# Recognizing a charged helix-and-strand surface of an ArsR-type domain

A surface that mixes charged side chains with small nonpolar patches poses two problems: a partner must accommodate the charges, which are costly to strip of water, and fit the shape between them. The site here, on an HTH arsR-type domain-containing protein from Actinomycetes, is such a surface, and the partner is an 84-residue helical minibinder.

Target sequence: MDFEPLGPDAPLYAIKANLFKALAHPVRIRVLEVLVDAGADGATIDDLAEQSSFDATALAQQLSVLRRHGAVTARRSGDEVRYDVAHPRIGELLAVAKAFLHDTTGRAHPAGRPQLRAVPHPDH

Starting binder: SNELERIINLGDEMELLVAENIKNMTDDVLKELEKYYDEAVKLIEKYIEENKDDKEKVQEGKEEYEFGKMLFEGSKARVERAKQ

Here is the predicted structure of the unmutated complex.
């Protein structure tokens, strides 16, 4: 994935583009979803593998990208490394994307069939 | 810059090695992690010396080094716990 090299005075739209590039991978989206759901507890790679069904090596490769681009942080917890979303606003961004897809395609429902008549979500 | 890039790459390699061995961390894997960590220690010492007048560069290097250190120390603790 090619990221724009950014100086300290980069315009916001270039910074936004790099953020979206960091998110533009199905494994990275799934990692962020699991971490948002984990809240303050975060998750180890083993937790992520268990909840995502991706193998740990694939997860580590994508975690490296997410850490590099400020979407995820890592912390030591005893003899483990735990990962967290870098900021709760990541959860809000994902929620807006889900609402958008629901409203335009009907695909926000995990169980399946597209809804022919979308119902607005009350809490964004 | 070359030292910082190598420190970053060592951290990424250690993250992969930990992930590959997450269910069974052995002494042999820990020895390999230690080789990566020992190289990162030498590189951060050199990087700090070369950039000692630039606080921002020194902090950046330390942050990248600390990630690899965290991976090694966590793995070492895991191996020691498994021996109890």
């Amino acid at each position: 994935m090619d990221f724009e090299p950014l100086g300290p005075d980069a315009p916001l739209y270039a910074i936004k583009a790099n953020l979206f590039k960091a998110l533009a991978h199905p494994v990275r989206i799934r990692v962020l979803e699991v971490l948002v759901d984990a809240g303050a507890d975060g998750a180890t790679i083993d937790d992520l593998a268990e909840q995502s069904s991706f193998d740990a090596t694939a997860l580590a490769q994508q975690l490296s990208v997410l850490r590099r681009h400020g979407a995820v942080t890592a912390r030591r917890s005893g003899d483990e490394v735990r990962y967290d979303v870098a900021h709760p606003r990541i959860g809000e961004l994902l929620a807006v994307a889900k609402a958008f897809l629901h409203d335009t395609t009907g695909r926000a429902h995990p169980a399946g069939r597209p809804q022919l008549r979308a119902v607005p979500h009350p809490d964004h | 810059s070359n030292e910082l890039e190598r420190i970053i790459n060592l951290g990424d390699e250690m993250e992969l090695l930990v992930a590959e061995n997450i269910k069974n961390m052995t002494d042999d894997v820990l020895k390999e992690l230690e080789k990566y960590y020992d190289e990162a220690v030498k590189l951060i010492e050199k990087y700090i010396e070369e950039n000692k007048d630039d606080k921002e560069k020194v902090q950046e290097g330390k942050e990248e080094y600390e990630f690899g250190k965290m991976l090694f120390e966590g793995s070492k603790a895991r191996v020691e716990r498994a021996k109890q």

Binder helix 1 lies against the target's helices, while helix 3 reaches from the target's R67 and R68 across its strands to the loop bearing D79. All structures are predicted, and every effect on binding is a computed judgment of them, not a measurement. Each trial makes substitutions in the incumbent, the best design so far, and is compared with it.

## The rim and the arginine pair

Trial 1 combines E20Q and R81A, and the modelled interface is essentially unchanged, so the incumbent stays. Binder position 20 only grazes target T57 with either side chain. Alanine at 81 gives up the salt bridge to target D79, which suggests that this charge pair is dispensable, unless E20Q compensates.

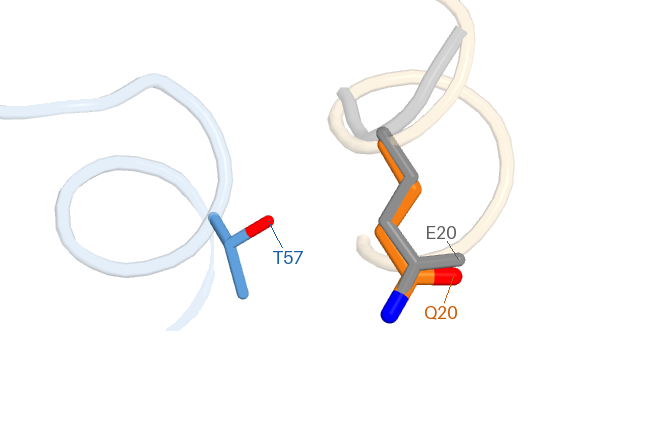
E20Q beside target T57, with the old side chain in gray, the new one in orange and target residues in blue. Throughout, dashed lines are the polar contacts of just the one model drawn; the text follows the consensus of the predictions, so the two can differ.

With E15V and E64D in trial 2, the modelled interface deteriorates sharply. In the incumbent, binder E15 pairs with target R67 and hydrogen-bonds to target Y83, while binder E64 pairs with target R68. Valine has no carboxylate and aspartate has a shorter reach, but the variant cannot be placed reliably, and either could be responsible.

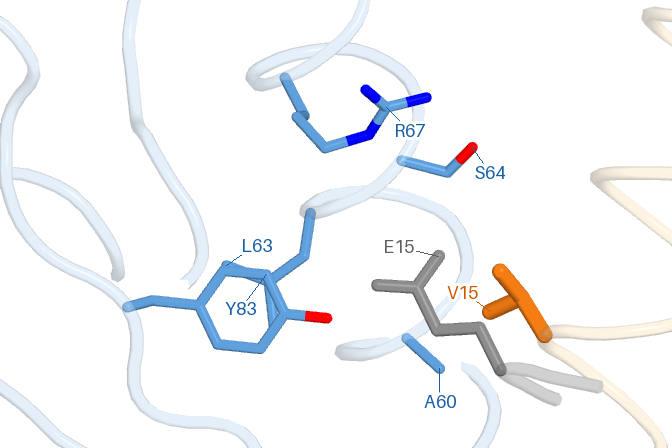
E15V with target A60, L63, S64, R67 and Y83.

Trial 3 introduces F67S and A77N, and the modelled interaction gets much weaker. Binder F67 had rested against target R67 and A74, and binder A77 against target D79. Serine removes a broad ring and asparagine adds polar bulk at a close contact; no dependable binding geometry remains.

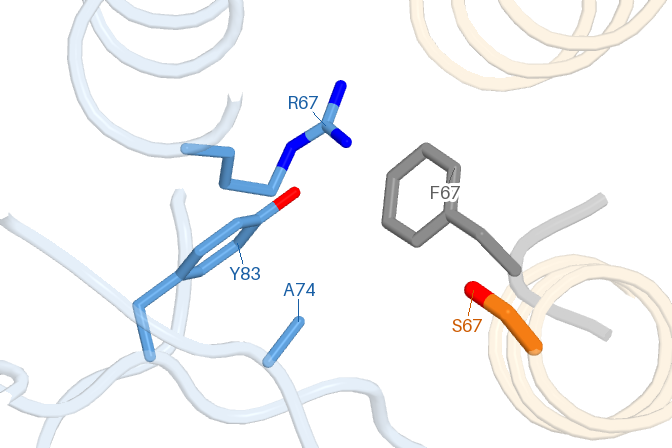
F67S, laid onto the earlier design's pose, with target R67, A74 and Y83.

I8Y, alone in trial 4, makes the modelled interaction weaker. Where isoleucine only brushed target R68, tyrosine lies against it and adds a hydrogen bond involving the backbone. Elsewhere, target R67 trades binder D12 and E15 for E64, binder R78 gains a hydrogen bond to the backbone of target D79, and binder A19 leaves target A56. The rearrangement apparently costs more than the new contacts repay.

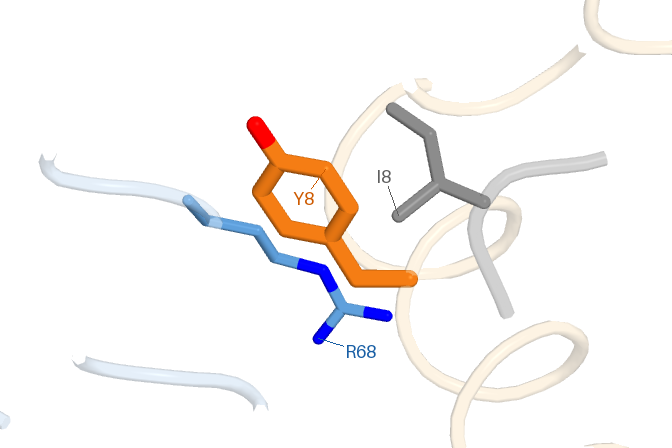
I8Y beside target R68.

In trial 5, E15K and G74K together make the modelled interface deteriorate greatly, leaving no credible pose. Lysine at binder position 15 reverses the charge facing target R67. At 74, it puts a long chain where glycine just skirted target R76 and D79. Repulsion and crowding are both plausible causes.

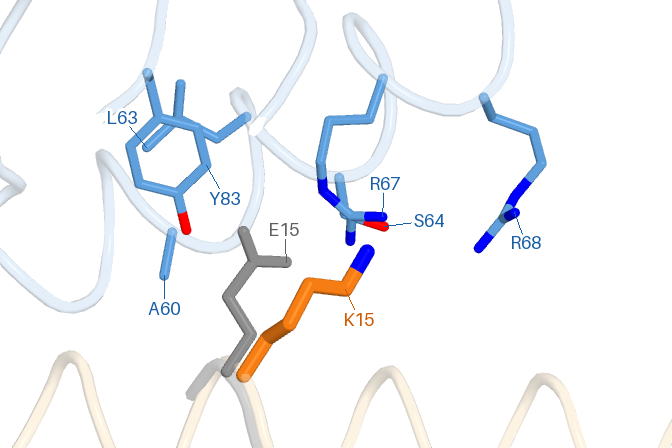
E15K, laid onto the earlier design's pose, with target A60, L63, S64, R67, R68 and Y83.

## Helix 3 along the strands and loop

Trial 6 makes the single substitution R81K, and the modelled interaction gets weaker. Lysine keeps the salt bridge to target D79, and binder K23 gains contact with target D46. These contacts do not explain the decline, especially as alanine at 81 was tolerated in trial 1.

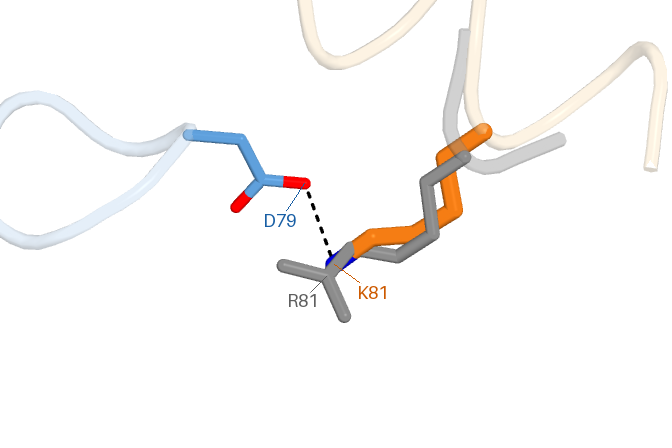
R81K beside target D79.

When trial 7 pairs E15W with R81K, the modelled interface deteriorates severely and the binder's placement becomes uncertain. Since R81K alone cost less, tryptophan probably adds to the damage. Its large ring replaces the carboxylate that engaged target R67 and Y83, and may not fit against the target helix.

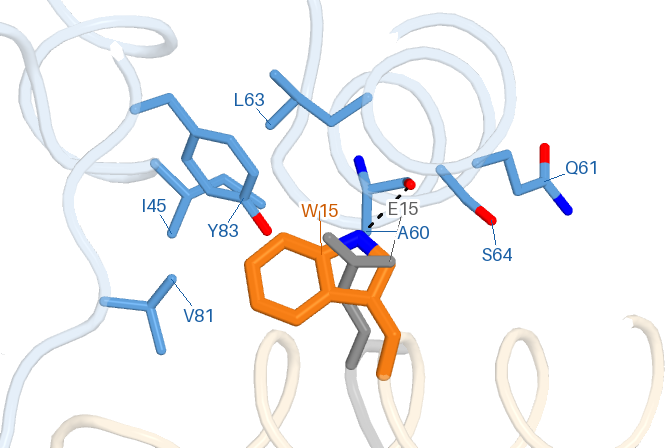
E15W with target I45, A60, Q61, L63, S64, V81 and Y83.

Trial 8 brings F67Q, and the modelled interaction gets far weaker, with no trustworthy pose. This lone substitution shows how much depends on binder F67. A flat aromatic ring can cover both the arginine side chain of target R67 and the methyl of target A74, which a flexible, polar glutamine presumably cannot.

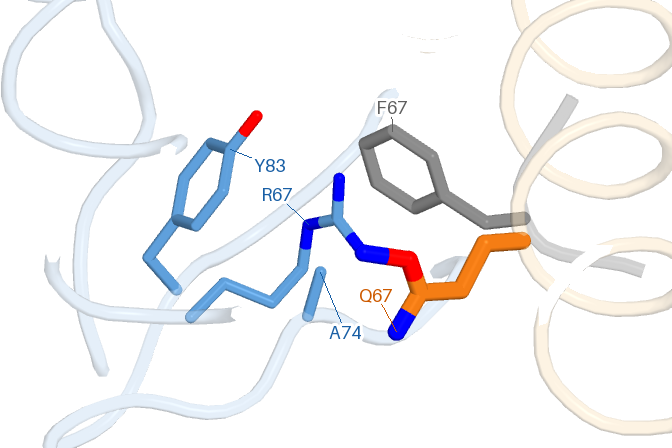
F67Q with target R67, A74 and Y83.

E64L and A77E follow in trial 9, where the modelled interface deteriorates markedly. Leucine cannot keep binder E64's salt bridge to target R68, and glutamate at binder position 77 would bring negative charge up to target D79. Without a reliable structure or separate variants, the two effects cannot be disentangled.

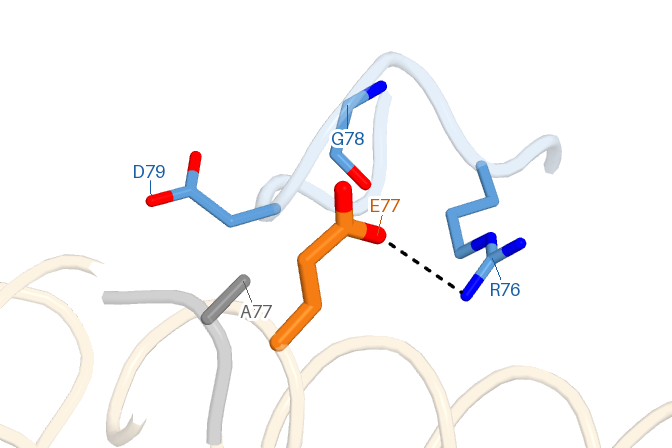
A77E with target R76, G78 and D79.

Trial 10 makes the substitution G74S, and the modelled interface improves greatly; this design becomes the incumbent. Glycine hardly reached target R76 and D79, whereas serine nestles against target D79 and E80. Binder I22 also comes into contact with target D46. Serine likely fills a small gap at the loop, and it may also steady helix 3, since glycine favors helices poorly.

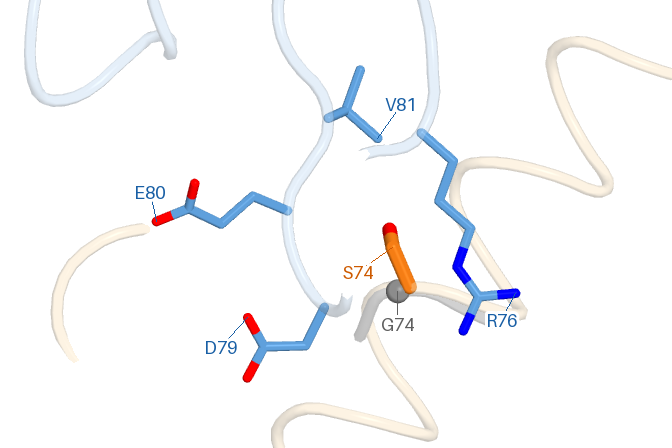
G74S with target R76, D79, E80 and V81.

## Helix 1 and the target's helical face

With A19I and F67H in trial 11, the modelled interaction gets much weaker. Isoleucine keeps alanine's contacts with target I45 and A56 and also reaches A60. Histidine lies against target R67 and hydrogen-bonds to it, but loses the ring's contact with target A74. Target R67 again trades binder D12 and E15 for E64, and binder S74 leaves target D79. Either substitution could be disturbing the fit.

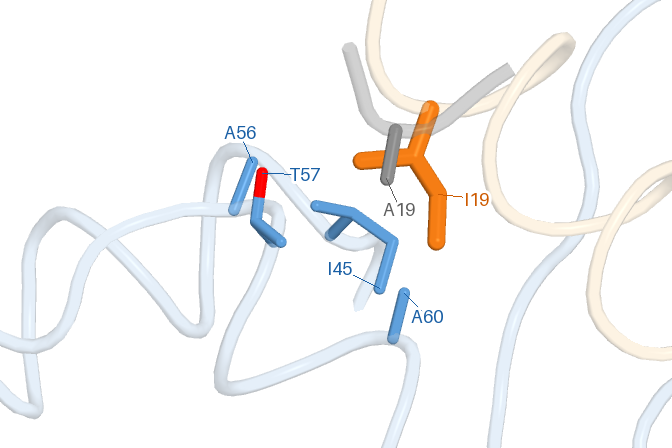
A19I with target I45, A56, T57 and A60.

Trial 12 combines I8Y with E15G, and the modelled interface improves, so both enter the incumbent alongside G74S. Tyrosine keeps isoleucine's contact with target R68 and adds the backbone hydrogen bond. Glycine gives up the links to target R67 and Y83 and only skims A60. Target R67 now pairs with binder E64 instead of D12, binder L16 gains target Q61, and binder A19 shifts from target I45 to T57.

Removing the side chain at 15 may let helix 1 settle into a position that suits the tyrosine. However, E15G is never tested alone, and I8Y was tested alone only before G74S, so neither can take the credit.

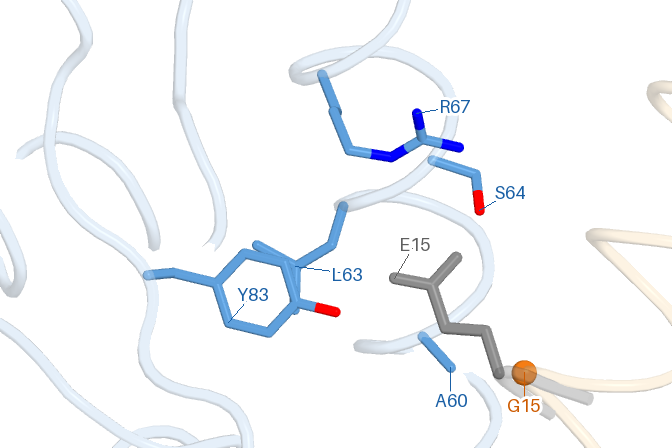
E15G with target A60, L63, S64, R67 and Y83.

## The loop contacts and their neighbors

K23Y in trial 13 leaves the modelled interaction about as strong as before, and is not retained. Lysine's salt bridge to target D46 gives way to a hydrogen bond and close contact from tyrosine, apparently an even exchange.

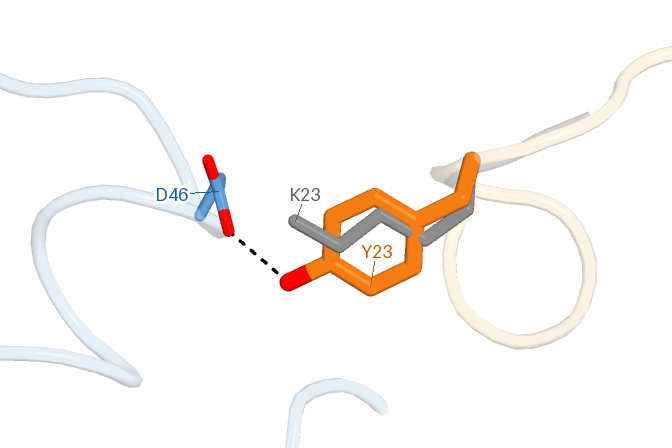
K23Y beside target D46.

Trial 14 introduces S74H, and the modelled interface deteriorates steeply. Serine fitted against target D79 and E80, but with histidine the binder finds no convincing position. The ring is probably too large for a space that accepts glycine and favors serine.

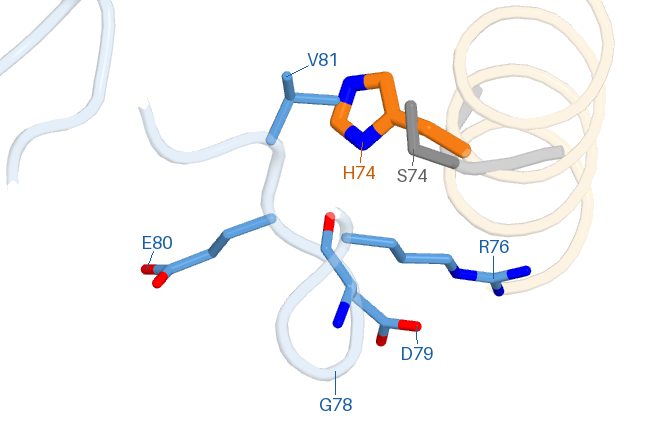
S74H with target R76, G78, D79, E80 and V81.

Under Y8E and S74Y in trial 15, the modelled interaction gets far weaker, and the pose is again unreliable. Glutamate could in principle pair with target R68, but it removes the ring that lay there. Tyrosine at binder position 74 is larger still than histidine, so crowding at the target loop could suffice as an explanation.

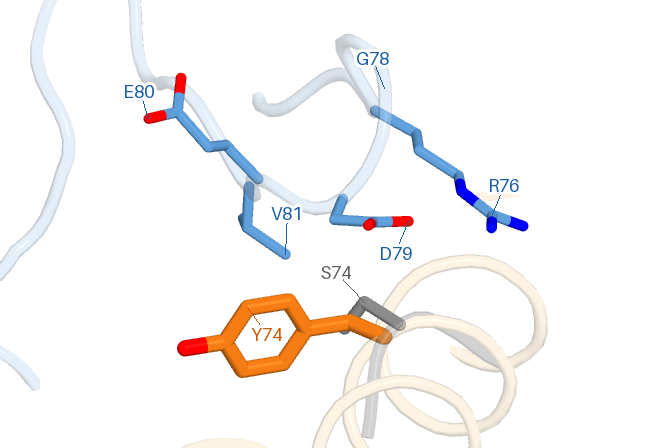
S74Y with target R76, G78, D79, E80 and V81.

Trial 16 joins A19V to R78A, and the modelled interface deteriorates heavily. Valine touches target I45, A56 and A60, where alanine touched A56 and T57. At binder position 78, alanine nearly loses arginine's contact with target D79. As in trial 11, a branched residue at 19 might wedge the helices apart, but the accompanying substitution leaves this unproven.

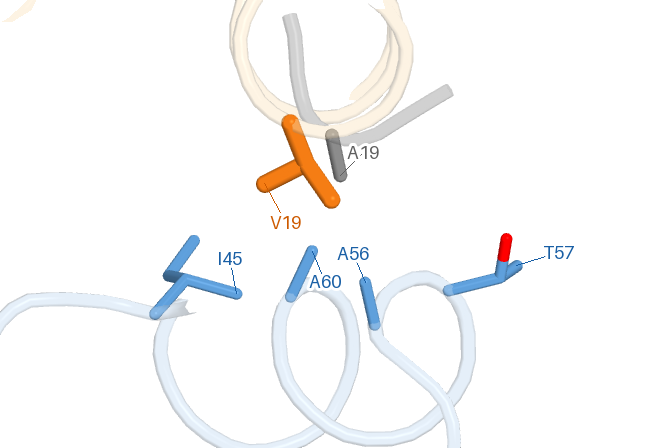
A19V with target I45, A56, T57 and A60.

In trial 17, L16G and I22V leave the modelled interface roughly level, and the incumbent stands. Valine preserves isoleucine's contact with target D46. Glycine gives up leucine's contacts with target T57 and Q61, and binder A19 also loses T57, suggesting that this patch contributes modestly.

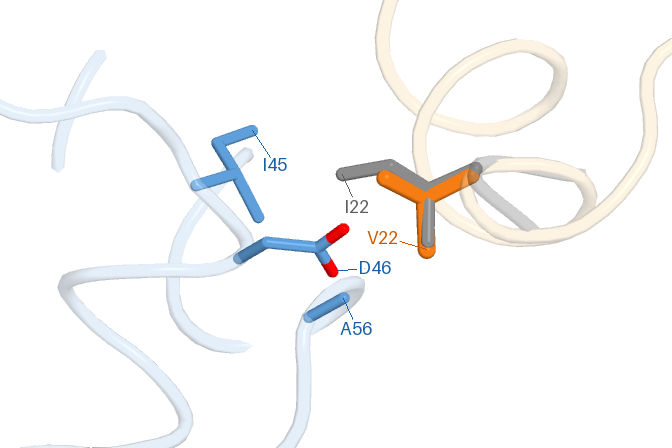
I22V with target I45, D46 and A56.

## The complete interface

The best design is that of trial 12, carrying I8Y, E15G and G74S. Its interface is confidently modelled, and its predicted interaction is far stronger than the starting binder's.

Final binder: SNELERIYNLGDEMGLLVAENIKNMTDDVLKELEKYYDEAVKLIEKYIEENKDDKEKVQEGKEEYEFGKMLFESSKARVERAKQ

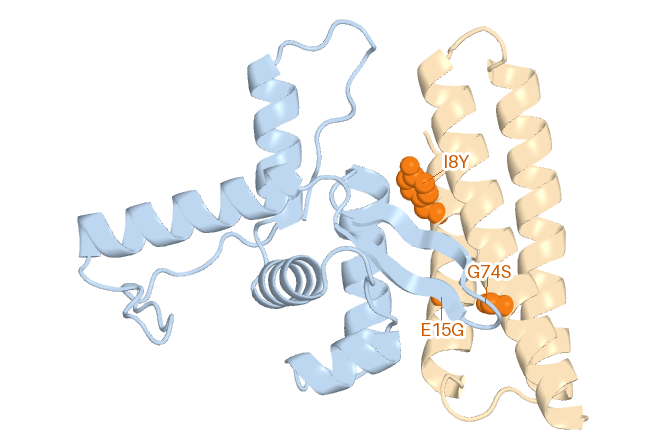
The whole final complex, with the target in pale blue, the binder in pale orange and side chains that differ from the start as orange spheres.

The predictions most clearly favor phenylalanine at binder position 67, against target R67, A74 and Y83, and a small serine at 74, against target D79 and E80. They also favor tyrosine at 8, beside target R68, together with glycine at 15. Binder D12 and E64 supply acids for the target's arginine pair, while untested M70 and E73 meet its strand with nonpolar contact and a salt bridge to R76. Alanine at 19 and 77 and arginine at 78 are prudent to keep, though the evidence comes only from paired substitutions.

Binder positions 16, 20, 22 and 23 appear more forgiving. The predictions argue against polar replacements for F67, bulky side chains at 74, lysine at 81 and, less certainly, valine, lysine or tryptophan at 15. Overall, they favor a close fit with small side chains where the surfaces meet, and aromatic rings and acids beside the target's arginines.